# Shaping a minibinder against a beta-glucoside-specific IIA component

Our target is the IIA component of a beta-glucoside-specific phosphotransferase system, a sugar uptake system, from Bacilli.

Here is the target sequence: MADNNELTTELDSMAIILHAGNAKSCAFEALKEVKERNTEAFTRKITEAKEEIKLAHRAHAELLRKLSSENRMKEVDLLLVHAEGHLSSTDIAVDMIRELGEIYQWKWSLSNE

The site is mostly helical, with a stretch of loop, and mixes nonpolar side chains with charged ones. Facing it is an 84-residue minibinder with three helices.

Here is the starting design: SAELIRELKESVAANGGDRKAVLRVQFLEKRAGVVEKLRRGLAEVRRQAREQGLTPDQTASRRLDLFNQANRDLDQIKAEYLAQ

Every structure and binding outcome we discuss is computed, and none is measured. Each trial makes one replacement in the binder and is compared with the working design, our best so far.

## The binder's loop and early helix 2

We begin with Asp18Tyr, in a binder loop where the aspartate rests against the target's Lys74. The predicted effect on binding is strongly negative. The variant cannot be placed on the target with confidence, so we have no new contacts to inspect. Perhaps the loop needs a small side chain, or a negative charge beside that lysine.

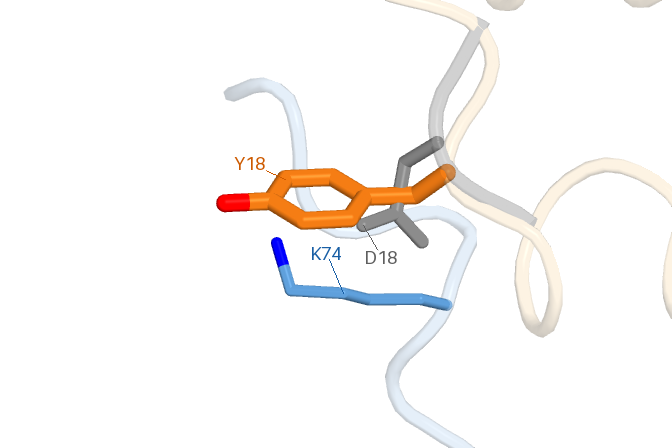
Asp18Tyr beside the target's Lys74, with the old side chain in gray, the new one in orange and the target in blue. Only one of the repeated predictions is pictured each time, with dashes for its possible hydrogen bonds; a bond that most other predictions lack is treated as absent in the text.

Phe27Leu changes a helix 2 ring that only grazes the target's Val81 and Glu84. With this replacement, predicted affinity falls sharply. Leucine just brushes Val81, and elsewhere the binder loses packing against the target's Met73 and Val81. The ring's light contacts hardly explain such a loss; it may help hold the binder's helices in position.

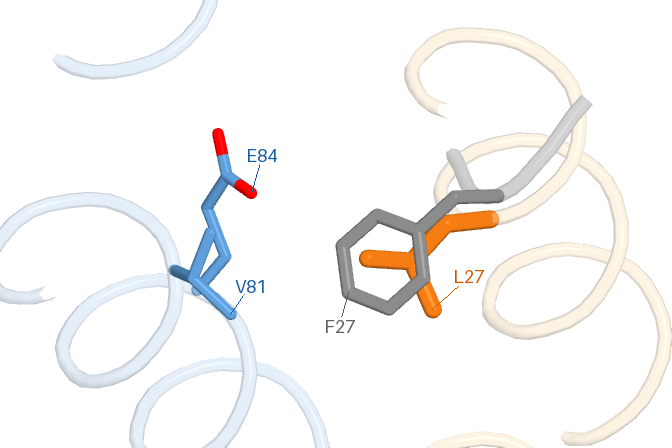
Phe27Leu with the target's Val81 and Glu84.

Next is Lys20Arg, where the helix 2 lysine lies against the target's Lys74. The modelled variant seems to bind about as strongly as the working design. Arginine makes the same contact, suggesting that either long, positive side chain serves. We keep lysine.

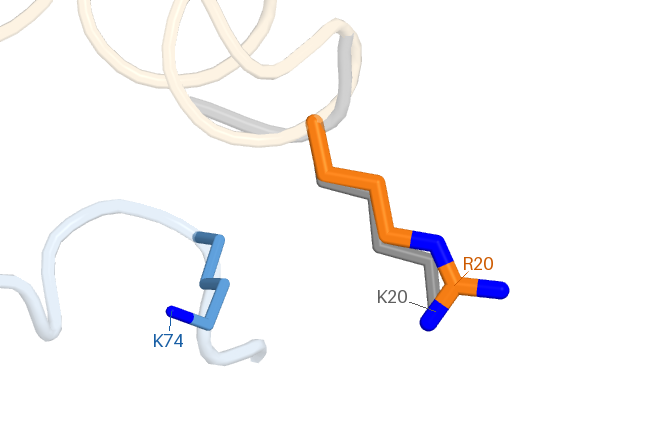
Lys20Arg beside the target's Lys74.

Arg31Leu replaces a helix 2 arginine that hydrogen bonds to the target's Ser88 and the backbone of its Glu84. The variant's predicted affinity increases, and it becomes the working design. Leucine settles against Glu84, while the binder's Phe27, Leu28 and Leu42 gain contacts with the target's Val81, Glu84 and Glu99, respectively. A compact nonpolar side chain may let the helices fit more closely, outweighing the lost hydrogen bonds.

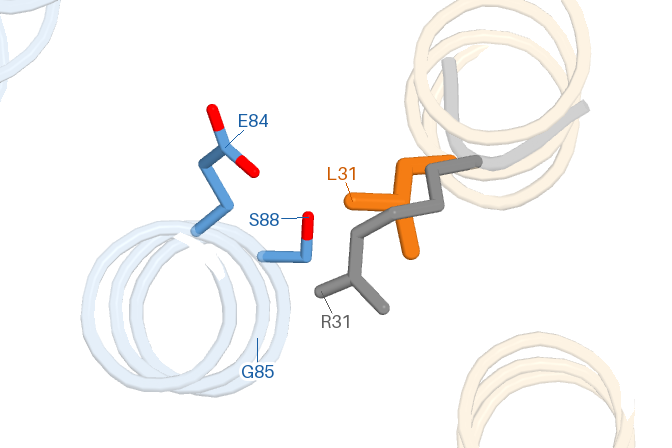
Arg31Leu with the target's Glu84, Gly85 and Ser88.

## Helix 1 and its neighbouring helices

On helix 1 we try Leu4Phe, where leucine touches the target's Ala61 and Arg65. The likely effect is that modelled binding gets weaker. The ring keeps both partners and adds the target's Leu64, but the binder's Leu8 loses the target's Met73. Extra bulk may nudge the helix out of place.

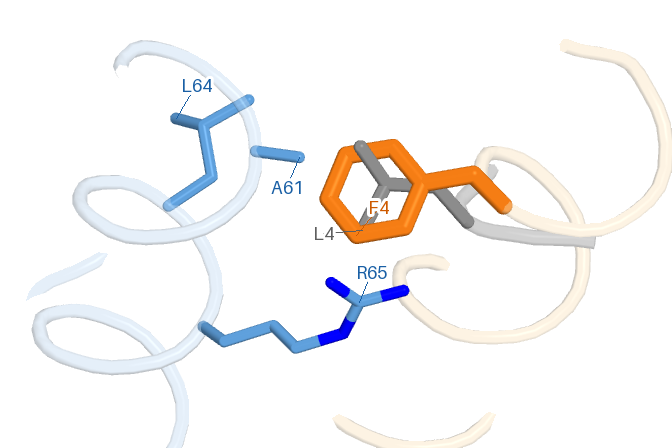
Leu4Phe with the target's Ala61, Leu64 and Arg65.

Farther along, Asn15Gly removes a side chain that leans on the target's Asn71. The computed effect on binding is neutral. Glycine makes no lasting contact with the target, so the asparagine's contact probably contributes little. The working design is unchanged.

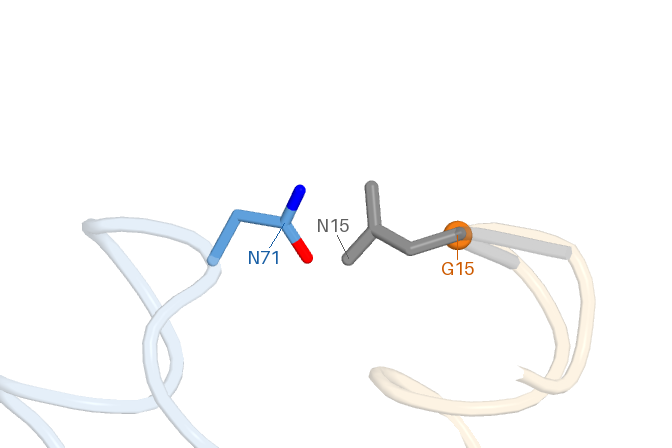
Asn15Gly beside the target's Asn71.

Arg24Phe, on helix 2, replaces an arginine that forms a salt bridge with the target's Glu84. With phenylalanine here, expected affinity falls. The ring reaches the target's Met73, Val76, Leu80 and Glu84, but the salt bridge is gone, and the binder's Leu28 leaves the target's Leu64. Broader packing apparently fails to repay those losses.

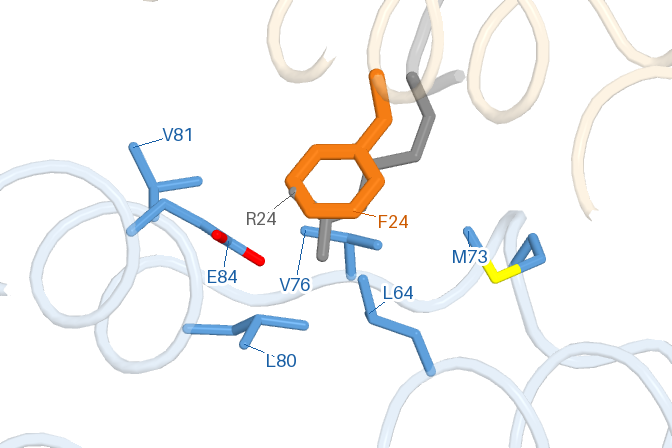
Arg24Phe among the target's Leu64, Met73, Val76, Leu80, Val81 and Glu84.

On helix 3, Phe67Leu changes a ring that currently lies against the target's Asp95, Met96 and Glu99. In the prediction, this variant seems to bind about as well as the working design. Leucine touches the target's Ile92 and Met96, which suggests that a smaller nonpolar group is enough. Phenylalanine stays.

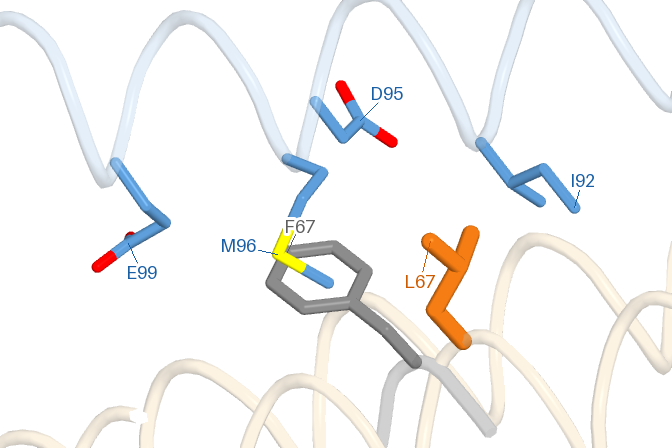
Phe67Leu with the target's Ile92, Asp95, Met96 and Glu99.

Asn15Gln returns us to the asparagine resting on the target's Asn71. The variant's computed affinity is maintained. Glutamine keeps that contact and hydrogen bonds to the backbone of the target's Ser68. The new bond may merely replace one with water, and we retain asparagine.

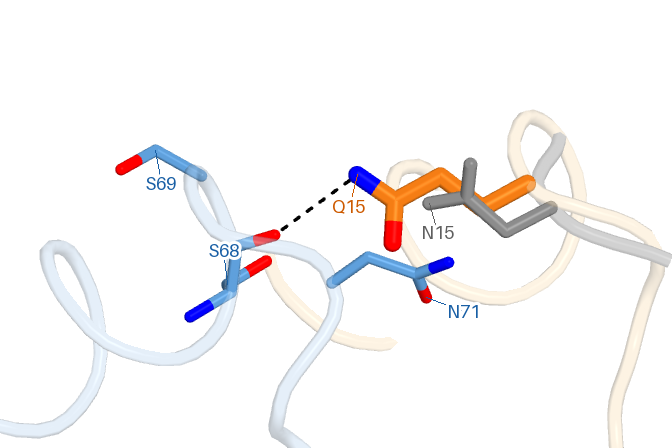
Asn15Gln with the target's Ser68, Ser69 and Asn71.

## The middle of helix 2

Now consider Leu31Phe, where our adopted leucine sits against the target's Glu84. The likely effect, as computed, is weaker binding. The ring spreads across the target's Glu84, Gly85 and Ser88, while the binder's Phe27 loses the target's Val81. Leucine fares better than both arginine and phenylalanine, so this spot probably has room for only a moderate side chain.

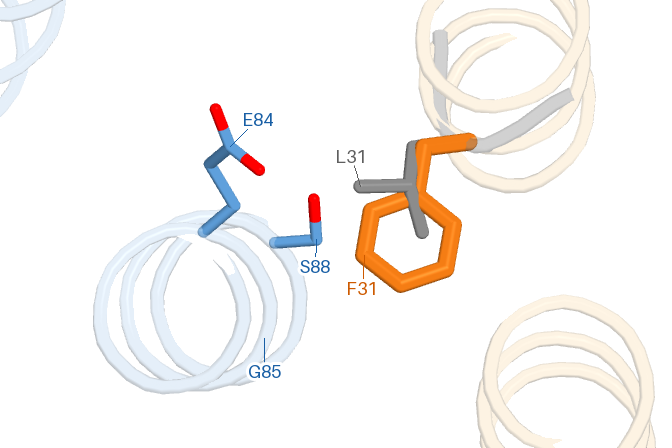
Leu31Phe with the target's Glu84, Gly85 and Ser88.

Arg39Phe replaces an arginine that forms salt bridges with the target's Asp91 and Asp95. Its predicted effect on binding is negative, and large. The ring touches Asp95 but cannot pair with either charge. This acidic patch appears to need a positive partner, since covering a carboxylate with a nonpolar group is generally costly.

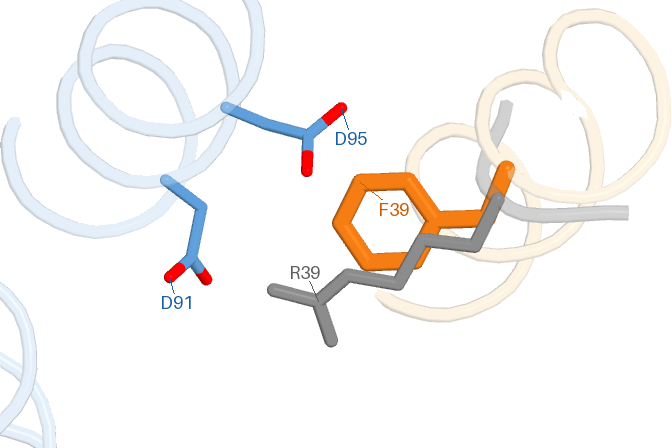
Arg39Phe facing the target's Asp91 and Asp95.

## The leucines of helix 1

Leu4Gln revisits the leucine against the target's Ala61 and Arg65. With glutamine, predicted affinity drops steeply. The new side chain touches the target's Ala61 and Leu64 and hydrogen bonds to the Ala61 backbone, but the binder's Glu7 loses its salt bridge to Arg65. Taken with Leu4Phe, this suggests that both leucine's size and its nonpolar character matter.

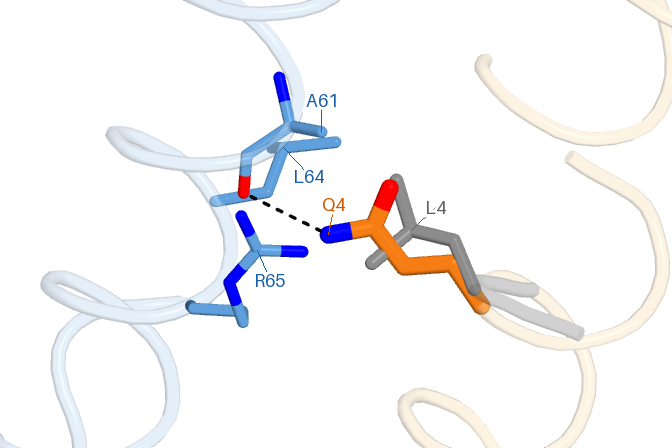
Leu4Gln with the target's Ala61, Leu64 and Arg65.

One turn along, Leu8Val shortens a side chain that meets the target's Leu64 and Met73. It seems that the modelled variant binds less strongly than the working design. Valine keeps Met73 but loses Leu64, plausibly because it lacks the reach to span them.

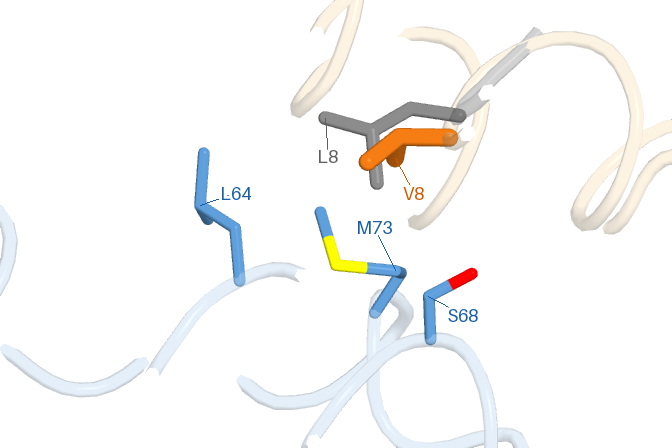
Leu8Val with the target's Leu64, Ser68 and Met73.

## Around the target's Ile92, Val81 and Ser68

Leu38Phe changes a helix 2 leucine that rests on the target's Ile92. The variant's predicted affinity increases, and we carry it forward as the working design. The ring covers the target's Met96 as well as Ile92, and the binder gains contacts with the target's Glu84, Ser88 and Lys107. This nonpolar patch seems to have space that a larger side chain can fill.

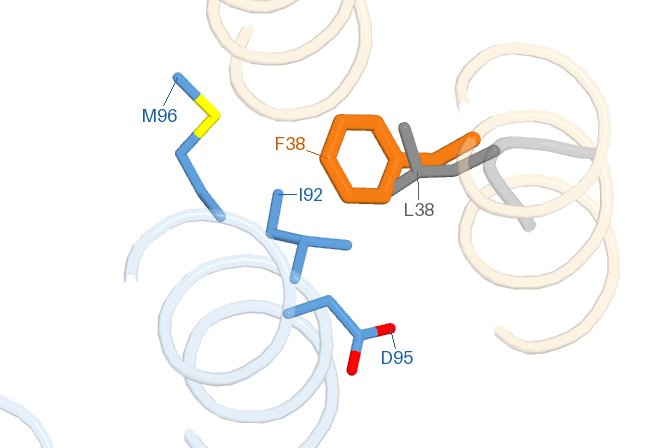
Leu38Phe with the target's Ile92, Asp95 and Met96.

Tyr81Ser, near the end of helix 3, removes a ring lying on the target's Val81. The likely effect is that computed binding gets neither stronger nor weaker. Serine scarcely reaches that valine, and the binder's Lys78 and Leu82 also lose contact with it. This end of the helix may contribute little. Tyrosine remains.

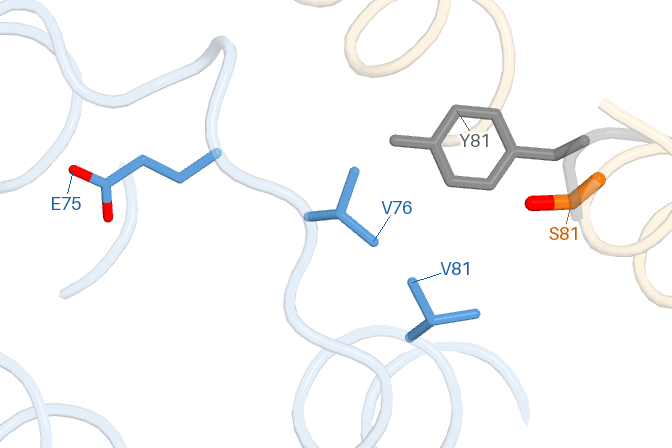
Tyr81Ser with the target's Glu75, Val76 and Val81.

Phe67Tyr adds a hydroxyl to the helix 3 ring, which now contacts the target's Ile92, Ala93 and Met96. The predicted effect on binding is neutral. Tyrosine keeps those partners, although the start of helix 3 loses some packing. As with leucine, covering the nonpolar patch seems sufficient. We keep phenylalanine.

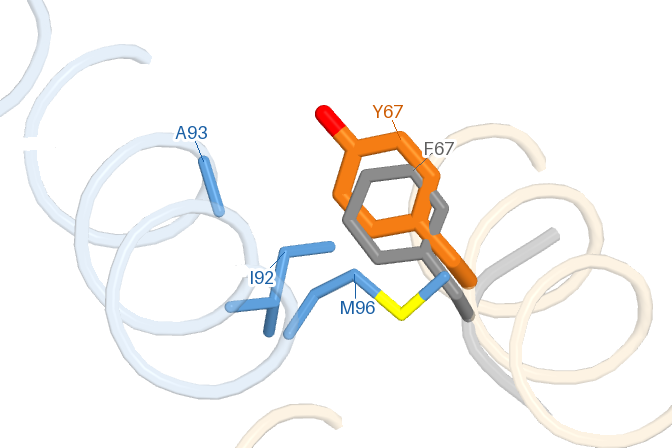
Phe67Tyr with the target's Ile92, Ala93 and Met96.

Ser11Thr changes a helix 1 serine that hydrogen bonds to the target's Ser68. With threonine, expected affinity stays where it is, and we keep serine. Threonine only skims Ser68, while the binder's Asn15 gains a hydrogen bond to the target's Asn71. The bonds may offset each other, or neither may matter much.

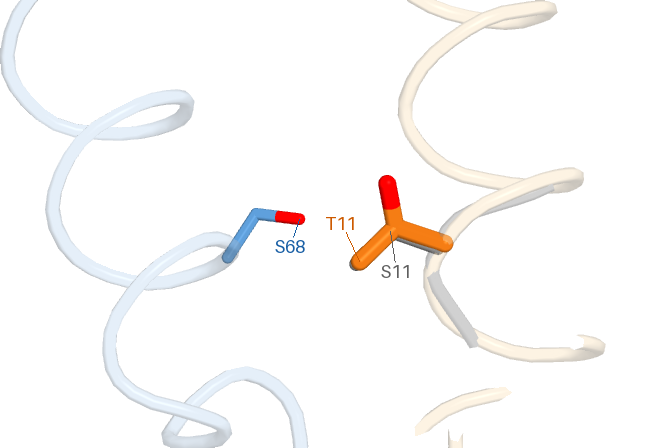
Ser11Thr beside the target's Ser68.

## The interface as a whole

The best design carries Arg31Leu and Leu38Phe. It is predicted to bind far better than the starting design, and its interface is modelled with confidence.

Here is its sequence: SAELIRELKESVAANGGDRKAVLRVQFLEKLAGVVEKFRRGLAEVRRQAREQGLTPDQTASRRLDLFNQANRDLDQIKAEYLAQ

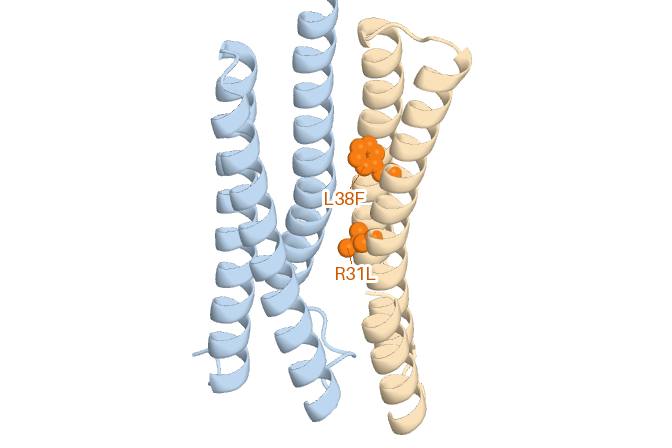
The final complex, with the target in pale blue, the binder in pale orange, and the Arg31Leu and Leu38Phe side chains as orange spheres.

So what does this target want? The predictions favor nonpolar side chains sized to each spot. That means leucine at binder position 31, against the target's Glu84, and phenylalanine at 38, over the target's Ile92 and Met96. They also favor keeping the binder's Leu4 and Leu8 along the target surface from Ala61 to Met73, and its Phe27, despite that ring's initially light contacts.

Around this packing, they favor complementary charges: the binder's Arg39 at the target's Asp91 and Asp95, its Arg24 at the target's Glu84 and, for less certain reasons, its Asp18 near the target's Lys74. Binder positions 11, 15, 20, 67 and 81 tolerate the replacements tried.

In the binder, the predictions argue against trading Asp18, Arg24 or Arg39 for an aromatic ring, putting a ring at 4 or 31, making 4 polar, or shrinking 8 or 27.